The target is a DUF4406 domain-containing protein from Veillonella.

Target sequence: MKLIYVAHPYGGDPDNLENIKKLINDLTIDYPDDYVFISPVPLWEEAYRVMDYMPGMDKCLELLSRCDELWLAHNWHESRGCMIEYGYALGAELPIRYQSNNNRLEFKEWAND

Starting antibody Fv, numbered sequentially along each chain: VH: EVQLVESGGGLVQPGGSLRLSCAASEFTFNIYFMSWVRQAPGKGLEWVSVILPRGPTFYADSVKGRFTISRDNSKNTLYLQMNSLRAEDTGVYYCARISGFYFDYWGQGTLVTVSS VL: DIQMTQSPSSLSASVGDRVTITCQASQDIGYALNWYQQKPGKAPKLLIFDASKLYTGVPSRFSASGSGTDFTFTISSLQPEDIATYYCHQGLTSPDTFGQGTRLEIK

Modelled complex:
Amino acid sequence: MKLIYVAHPYGGDPDNLENIKKLINDLTIDYPDDYVFISPVPLWEEAYRVMDYMPGMDKCLELLSRCDELWLAHNWHESRGCMIEYGYALGAELPIRYQSNNNRLEFKEWAND
Amino acid sequence: EVQLVESGGGLVQPGGSLRLSCAASEFTFNIYFMSWVRQAPGKGLEWVSVILPRGPTFYADSVKGRFTISRDNSKNTLYLQMNSLRAEDTGVYYCARISGFYFDYWGQGTLVTVSS
Amino acid sequence: DIQMTQSPSSLSASVGDRVTITCQASQDIGYALNWYQQKPGKAPKLLIFDASKLYTGVPSRFSASGSGTDFTFTISSLQPEDIATYYCHQGLTSPDTFGQGTRLEIK
């Protein structure tokens, strides 16, 4: 069973948080057997509120380093954080997929090279 | 030391085209995010475009559909193809290297003048 | 787009003075705020990145602080070579945006 890091913009925006949660739930329903989907923002949401601390990029990259694949939400390009995660995955030779359409849960393979 | 050297600027009429080049040296070019940033005469800095490793590209709304960023990793060169140029595109165009959330090295810039 | 507002837009100070420039983001950008120096006729030069980290080779009289939306840049003892325009920049959210600049002169 593969652990999938889902990259999605956040920037402290409550709408992005709800969108991330919905995406994770929808993916889990559509791929029930082969994947575990994780995003750092819902994972650390309560710690951020209690400790008034936002997870830094170093923590996000540590989590990504332990995942099997990177999957990019359709709007990932709006966030430098997602771009940095993309750059890490390329250097670590992690498989990358991307969502070409917000209305679909289909993630396509990113061409290596 | 990292070096970025822009070229290809000049005088062009509205509606014309120019192709800017940025020669990169002294670093592993193909793994870096690269950007164009411009500055109109007497004005501030405006981000234009970014290219990621292996080619994803993104643009400011003001240039989208008219400008194309590209790179040739075998020549360590970044490009900006500028079509349908307008007077408001006039300015100095800088090539910049991205590290994390910032531009750590900048070229000297090349001047683009769009004037009728 | 994230608006970056610098204050003041210009200032004059004497050699040895402490100079402070502020930058405010229209929404939370965490620590993704950077400061650049641009001397007349030259390219911008990175001074401070990630809100407070001094870039290699930059004199220790330059410092900065802040997070979220409010950021401060300080020159502790102004030198003649510090005549320049200073820009803040957010690199978190596309498009990258810059403050309008602060022109610093010595008098």

All structures and effects described here come from computation, not from experiment.

## Round 1: heavy 101

Problem: Suppose we introduce heavy F101S. What happens to binding?

Solution: Predicted binding drops sharply. In the starting design, our template, heavy Phe101 of CDR-H3 rests against the target's Met57, Arg80 and Ile84. With serine, the model cannot place the antibody confidently. A small polar side chain probably leaves this largely greasy surface uncovered. We keep the template.

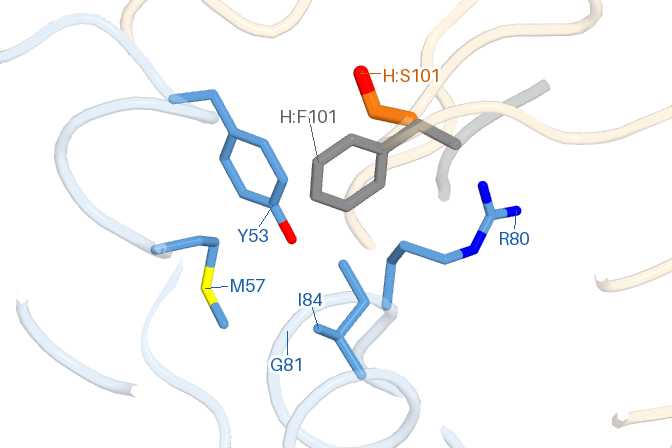
Heavy F101S near target Met57, Arg80 and Ile84, with the old side chain gray, the new one orange and target residues blue. Throughout, dashed lines are the polar contacts of just the one model drawn; the text counts only contacts that most of the models share.

## Round 2: heavy 52

Problem: Characterise the effect of heavy L52I on binding.

Solution: Strongly unfavourable, by prediction. Heavy Leu52 in CDR-H2 packs against the target's Trp76, Met83 and Tyr86, while isoleucine yields no dependable complex. The two are equally large and similarly hydrophobic, but isoleucine branches nearer the backbone, so shape seems to matter here. Leucine stays.

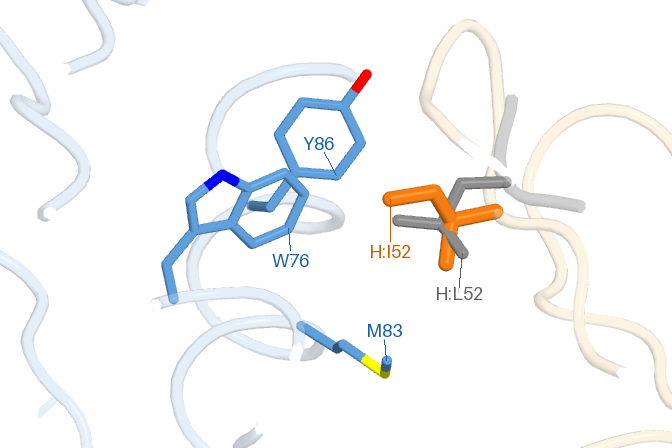
Heavy L52I beside target Trp76, Met83 and Tyr86.

## Round 3: heavy 33

Problem: Can you tell me whether heavy F33Y makes this a weaker binder?

Solution: Yes, much weaker in the model. Heavy Phe33 in CDR-H1 lies on the target's helical residues Arg80, Met83 and Ile84. Tyrosine adds only a hydroxyl, yet the pose becomes uncertain. Perhaps that group lacks room, or is buried without a hydrogen-bond partner. The swap is dropped.

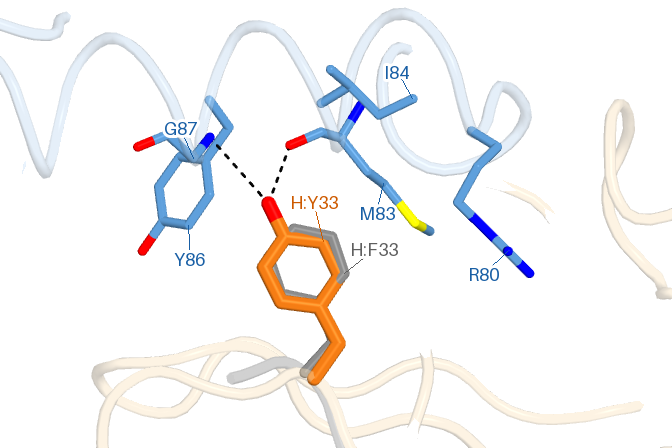
Heavy F33Y with target Arg80, Met83, Ile84 and Tyr86.

## Round 4: heavy 98

Problem: Is the heavy I98Q variant worse at binding than the template?

Solution: Yes, it is predicted to be far worse. Heavy Ile98 in CDR-H3 leans on target Arg80, and glutamine gives no trustworthy pose. Arginine has a hydrocarbon stem beneath its charged tip, and a nonpolar neighbour may suit it better than an amide does. We retain isoleucine.

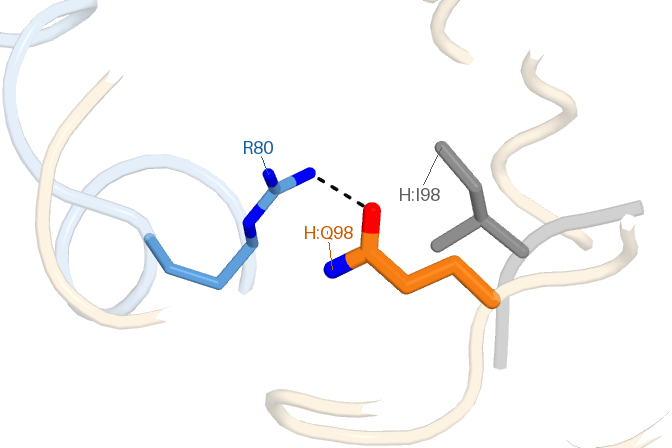
Heavy I98Q next to target Arg80.

## Round 5: heavy 56

Problem: We introduce heavy P56F. How does binding respond?

Solution: Computed binding falls steeply. Heavy Pro56 in CDR-H2 touches the target's Tyr86 and Trp110. Phenylalanine might seem a natural partner for those rings, but no convincing complex emerges. Proline is compact and restrains the backbone, and the loop may depend on either property. The template stands.

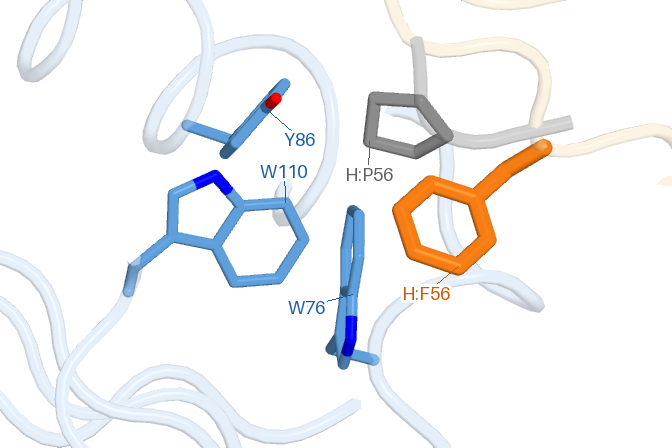
Heavy P56F among target Trp76, Tyr86 and Trp110.

## Round 6: heavy 33

Problem: Describe the effect of heavy F33L on binding.

Solution: Unfavourable: predicted binding suffers badly. Leucine keeps the position hydrophobic, but where heavy Phe33 covers target Arg80, Met83 and Ile84, the variant has no settled placement. Taken with round 3, this suggests a need for a flat ring with nothing added. Phenylalanine remains.

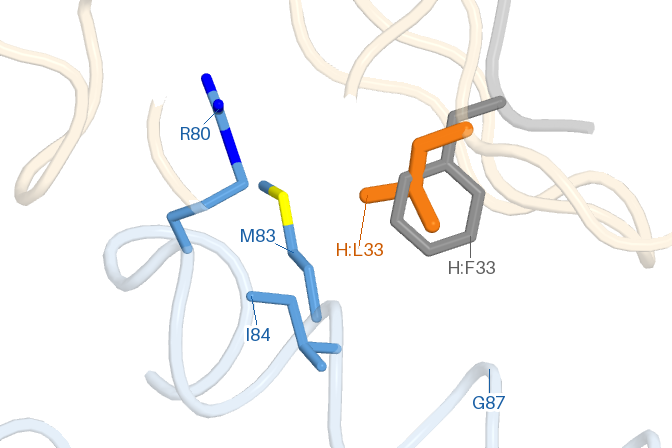
Heavy F33L facing target Arg80, Met83 and Ile84.

## Round 7: heavy 56 and 98

Problem: Would heavy P56W together with heavy I98E make a weaker binder?

Solution: Yes, far weaker by prediction. In the template, heavy Pro56 meets target Tyr86 and Trp110, and heavy Ile98 meets target Arg80. Glutamate could in principle pair with that arginine, but the double variant cannot be positioned reliably. Both swaps echo earlier losses, one adding bulk and the other polarity, though we cannot divide the blame. Neither is kept.

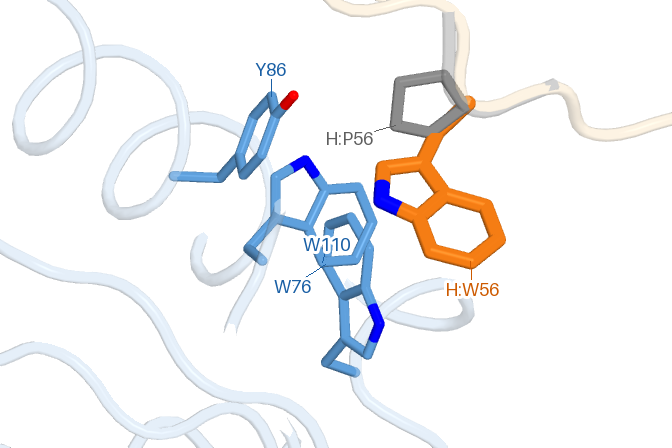
Heavy P56W, laid onto the template's pose, with target Trp76, Tyr86 and Trp110.

## Round 8: heavy 52

Problem: Does the heavy L52G variant bind worse than the template?

Solution: Yes, much worse in the calculation. Glycine removes the side chain that heavy Leu52 sets against target Trp76, Met83 and Tyr86, and confidence in the pose is lost. Since isoleucine also fares badly, this site appears to need both leucine's volume and its shape. We leave the template alone.

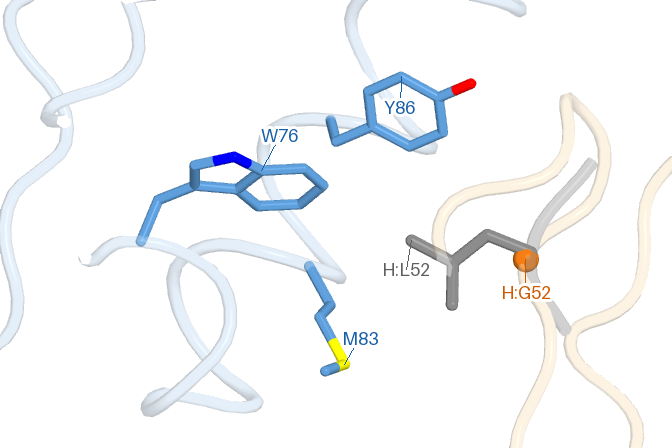
Heavy L52G, laid onto the template's pose, beside target Trp76, Met83 and Tyr86.

## Round 9: heavy 33 and 54

Problem: Suppose we combine heavy F33T and heavy R54M. What happens to binding?

Solution: Predicted binding decreases greatly. In the template, heavy Phe33 packs on target Arg80, Met83 and Ile84, while heavy Arg54 in CDR-H2 reaches target Leu90 and Asn112. The variant finds no reliable pose. Losing the ring could be explanation enough, given rounds 3 and 6, so we learn little about methionine. Both swaps are discarded.

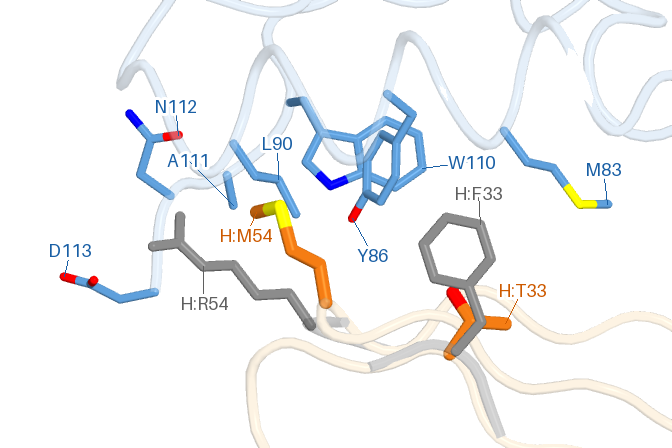
Heavy F33T and R54M, laid onto the template's pose, with target Met83, Tyr86, Leu90 and Asn112.

## Round 10: light 92

Problem: Characterise the effect of light L92N on binding.

Solution: Favourable: predicted binding improves. Light Leu92 in CDR-L3 makes a backbone-to-backbone hydrogen bond with target Arg80, and asparagine preserves it. The contacts therefore do not explain the gain, although a bond made through the main chain plausibly leaves the side chain freer to vary. This variant becomes the template.

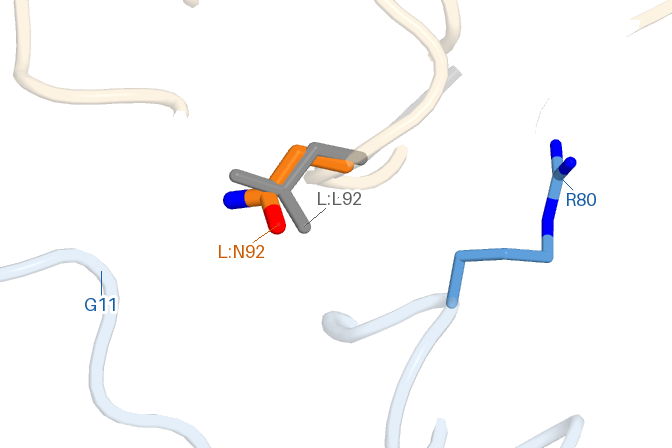
Light L92N near target Gly11 and Arg80.

## Round 11: heavy 53

Problem: I wonder whether heavy P53G makes this a weaker binder.

Solution: Yes, it is expected to be much weaker. Heavy Pro53 in CDR-H2 hydrogen-bonds through its backbone to target Tyr86. Glycine has the same carbonyl to offer, yet the placement becomes doubtful. Proline's rigid ring may hold that group in position, so a backbone contact can still depend on the side chain. Proline stays.

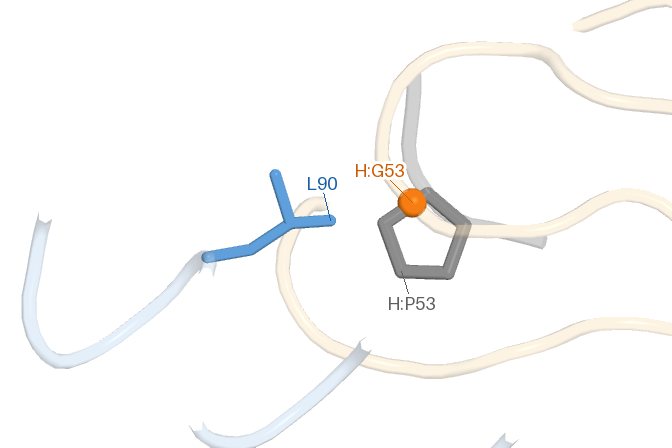
Heavy P53G near target Leu90.

## Round 12: heavy 53 and 101

Problem: Is the variant carrying heavy P53A and heavy F101L worse at binding than the template?

Solution: Yes, far worse as modelled. In the current template, heavy Pro53 bonds to target Tyr86, and heavy Phe101 covers target Met57, Arg80, Gly81 and Ile84. No credible complex forms once both are replaced. A looser loop, a missing aromatic face or both could be responsible. We carry neither swap forward.

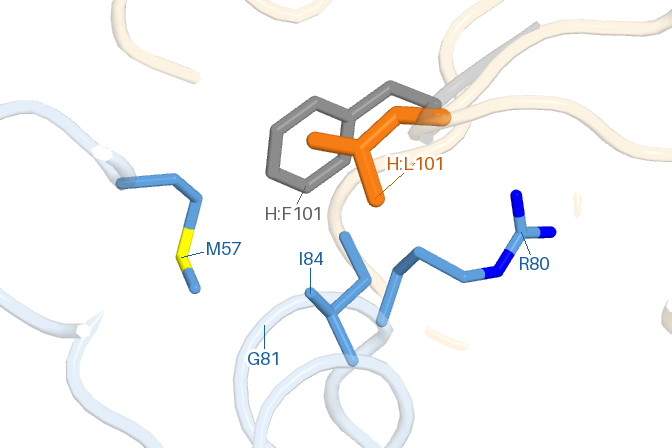
Heavy F101L, laid onto the template's pose, against target Met57, Arg80, Gly81 and Ile84.

## Round 13: heavy 54

Problem: We introduce heavy R54G. What becomes of binding?

Solution: Predicted binding increases. Heavy Arg54 packs on target Leu90 and Asn112 and hydrogen-bonds to the latter's backbone. Glycine gives these up and instead forms a backbone-to-backbone hydrogen bond with Asp113, the last residue of the target sequence. Shedding a long side chain may let the main chains approach, or may ease the turn in CDR-H2. The swap joins light L92N in the template.

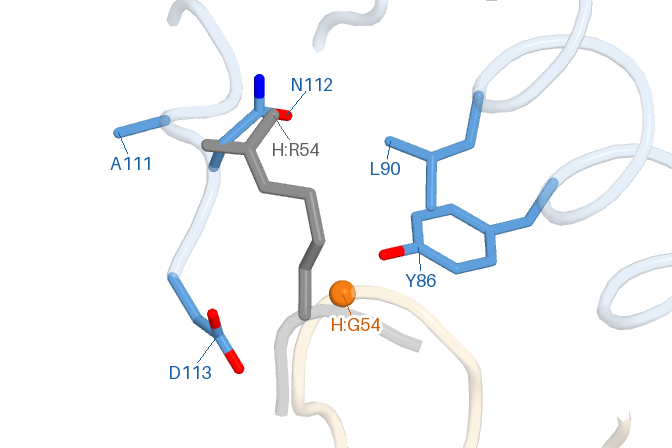
Heavy R54G with target Leu90, Asn112 and Asp113.

## Round 14: heavy 101

Problem: Describe the effect of heavy F101D on binding.

Solution: Very unfavourable, according to the prediction. Heavy Phe101 sits on target Met57, Arg80 and Ile84, and aspartate leaves the pose unresolved. Any attraction to the arginine apparently cannot repay the loss of a broad nonpolar face, a reading consistent with the serine and leucine variants. The template is unchanged.

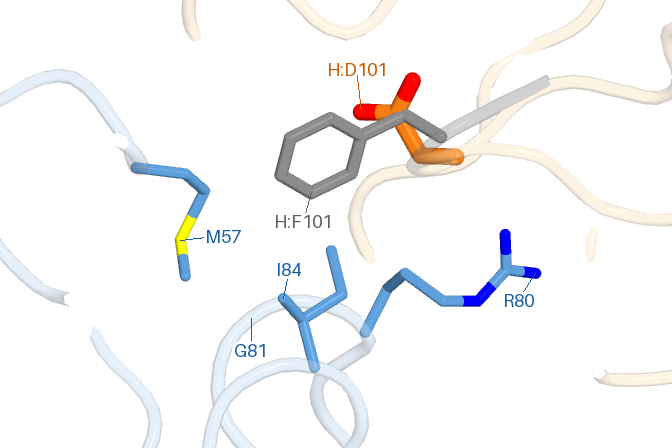
Heavy F101D, laid onto the template's pose, with target Met57, Arg80, Gly81 and Ile84.

## Round 15: heavy 99 and light 30

Problem: Might heavy S99E together with light G30F make a weaker binder?

Solution: Not weaker; stronger, in fact, by prediction. Heavy position 99 in CDR-H3 has no persistent target contact as either serine or glutamate. Light Gly30 in CDR-L1 only grazes target Met54, whereas phenylalanine nestles against the target's loop residues Tyr10, Gly11 and Met54 and its helical Tyr48. Meanwhile, heavy Pro56 exchanges its contact with target Trp110 for one with Trp76. Filling a vacant aromatic and hydrophobic patch is a plausible source of the gain, but neither swap is tested alone. Both are kept.

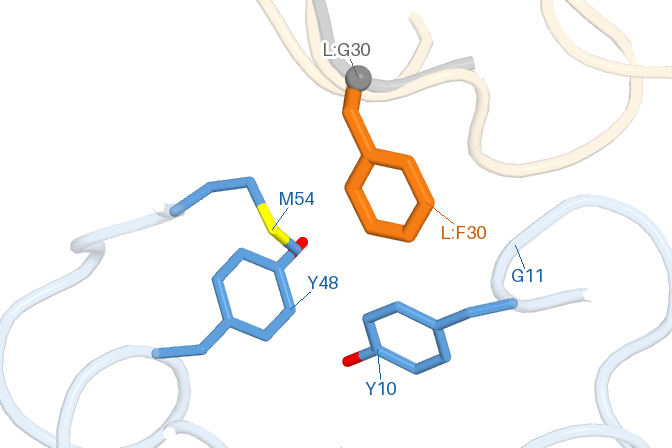
Light G30F among target Tyr10, Gly11, Tyr48 and Met54.

## The resulting design

The best design overall carries heavy R54G and S99E with light G30F and L92N. It has a confidently modelled interface and is predicted to bind far better than the starting design.

Final sequence: VH: EVQLVESGGGLVQPGGSLRLSCAASEFTFNIYFMSWVRQAPGKGLEWVSVILPGGPTFYADSVKGRFTISRDNSKNTLYLQMNSLRAEDTGVYYCARIEGFYFDYWGQGTLVTVSS VL: DIQMTQSPSSLSASVGDRVTITCQASQDIFYALNWYQQKPGKAPKLLIFDASKLYTGVPSRFSASGSGTDFTFTISSLQPEDIATYYCHQGNTSPDTFGQGTRLEIK

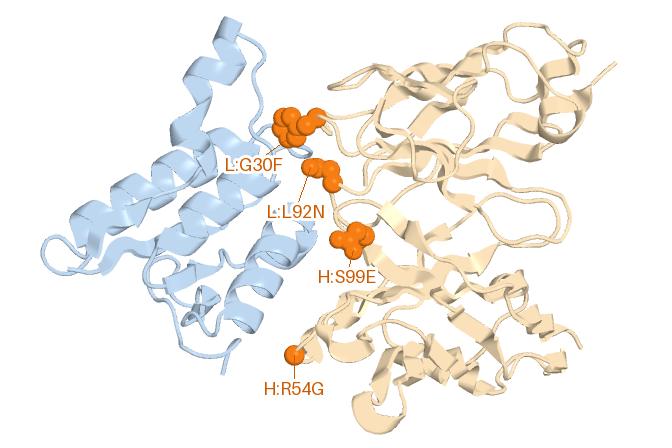
The whole final complex, with the target pale blue, the binder pale orange and the side chains that differ from the start as orange spheres.

## What this target wants

The predictions favour a closely fitted, nonpolar heavy-chain core over the target's helical surface. Heavy Phe33 and Phe101 cover target Arg80 and Ile84, along with Met83 and Met57 respectively. Heavy Leu52 and the untested Phe58 meet target Trp76 and Met83, while heavy Pro53 and Pro56 engage target Tyr86.

Target Arg80 is the hub. Besides the rings, it receives packing from heavy Ile98, hydrogen bonds from the backbones of heavy Gly100 and light Asn92, and a salt bridge from light Asp96. Next door, light Ser94 bonds backbone to backbone with target Glu78.

Around this core, the predictions favour asparagine at light 92 and glycine at heavy 54, although the glycine's bond to target Asp113 is not evident in the final model. They also favour phenylalanine at light 30, tested only alongside glutamate at heavy 99. In the final complex its neighbours take part too: light Gln27 contacts target Gly12 and Asp13, light Asp28 bonds to target Gly12 and Tyr48, and light Tyr31 rests on target Met54.

The predictions argue against shrinking the core rings, putting polar or acidic groups at heavy 98 or 101, or replacing the CDR-H2 prolines. Even conservative swaps such as heavy F33Y and L52I fare badly, so the modelled room for improvement lies mainly around the core.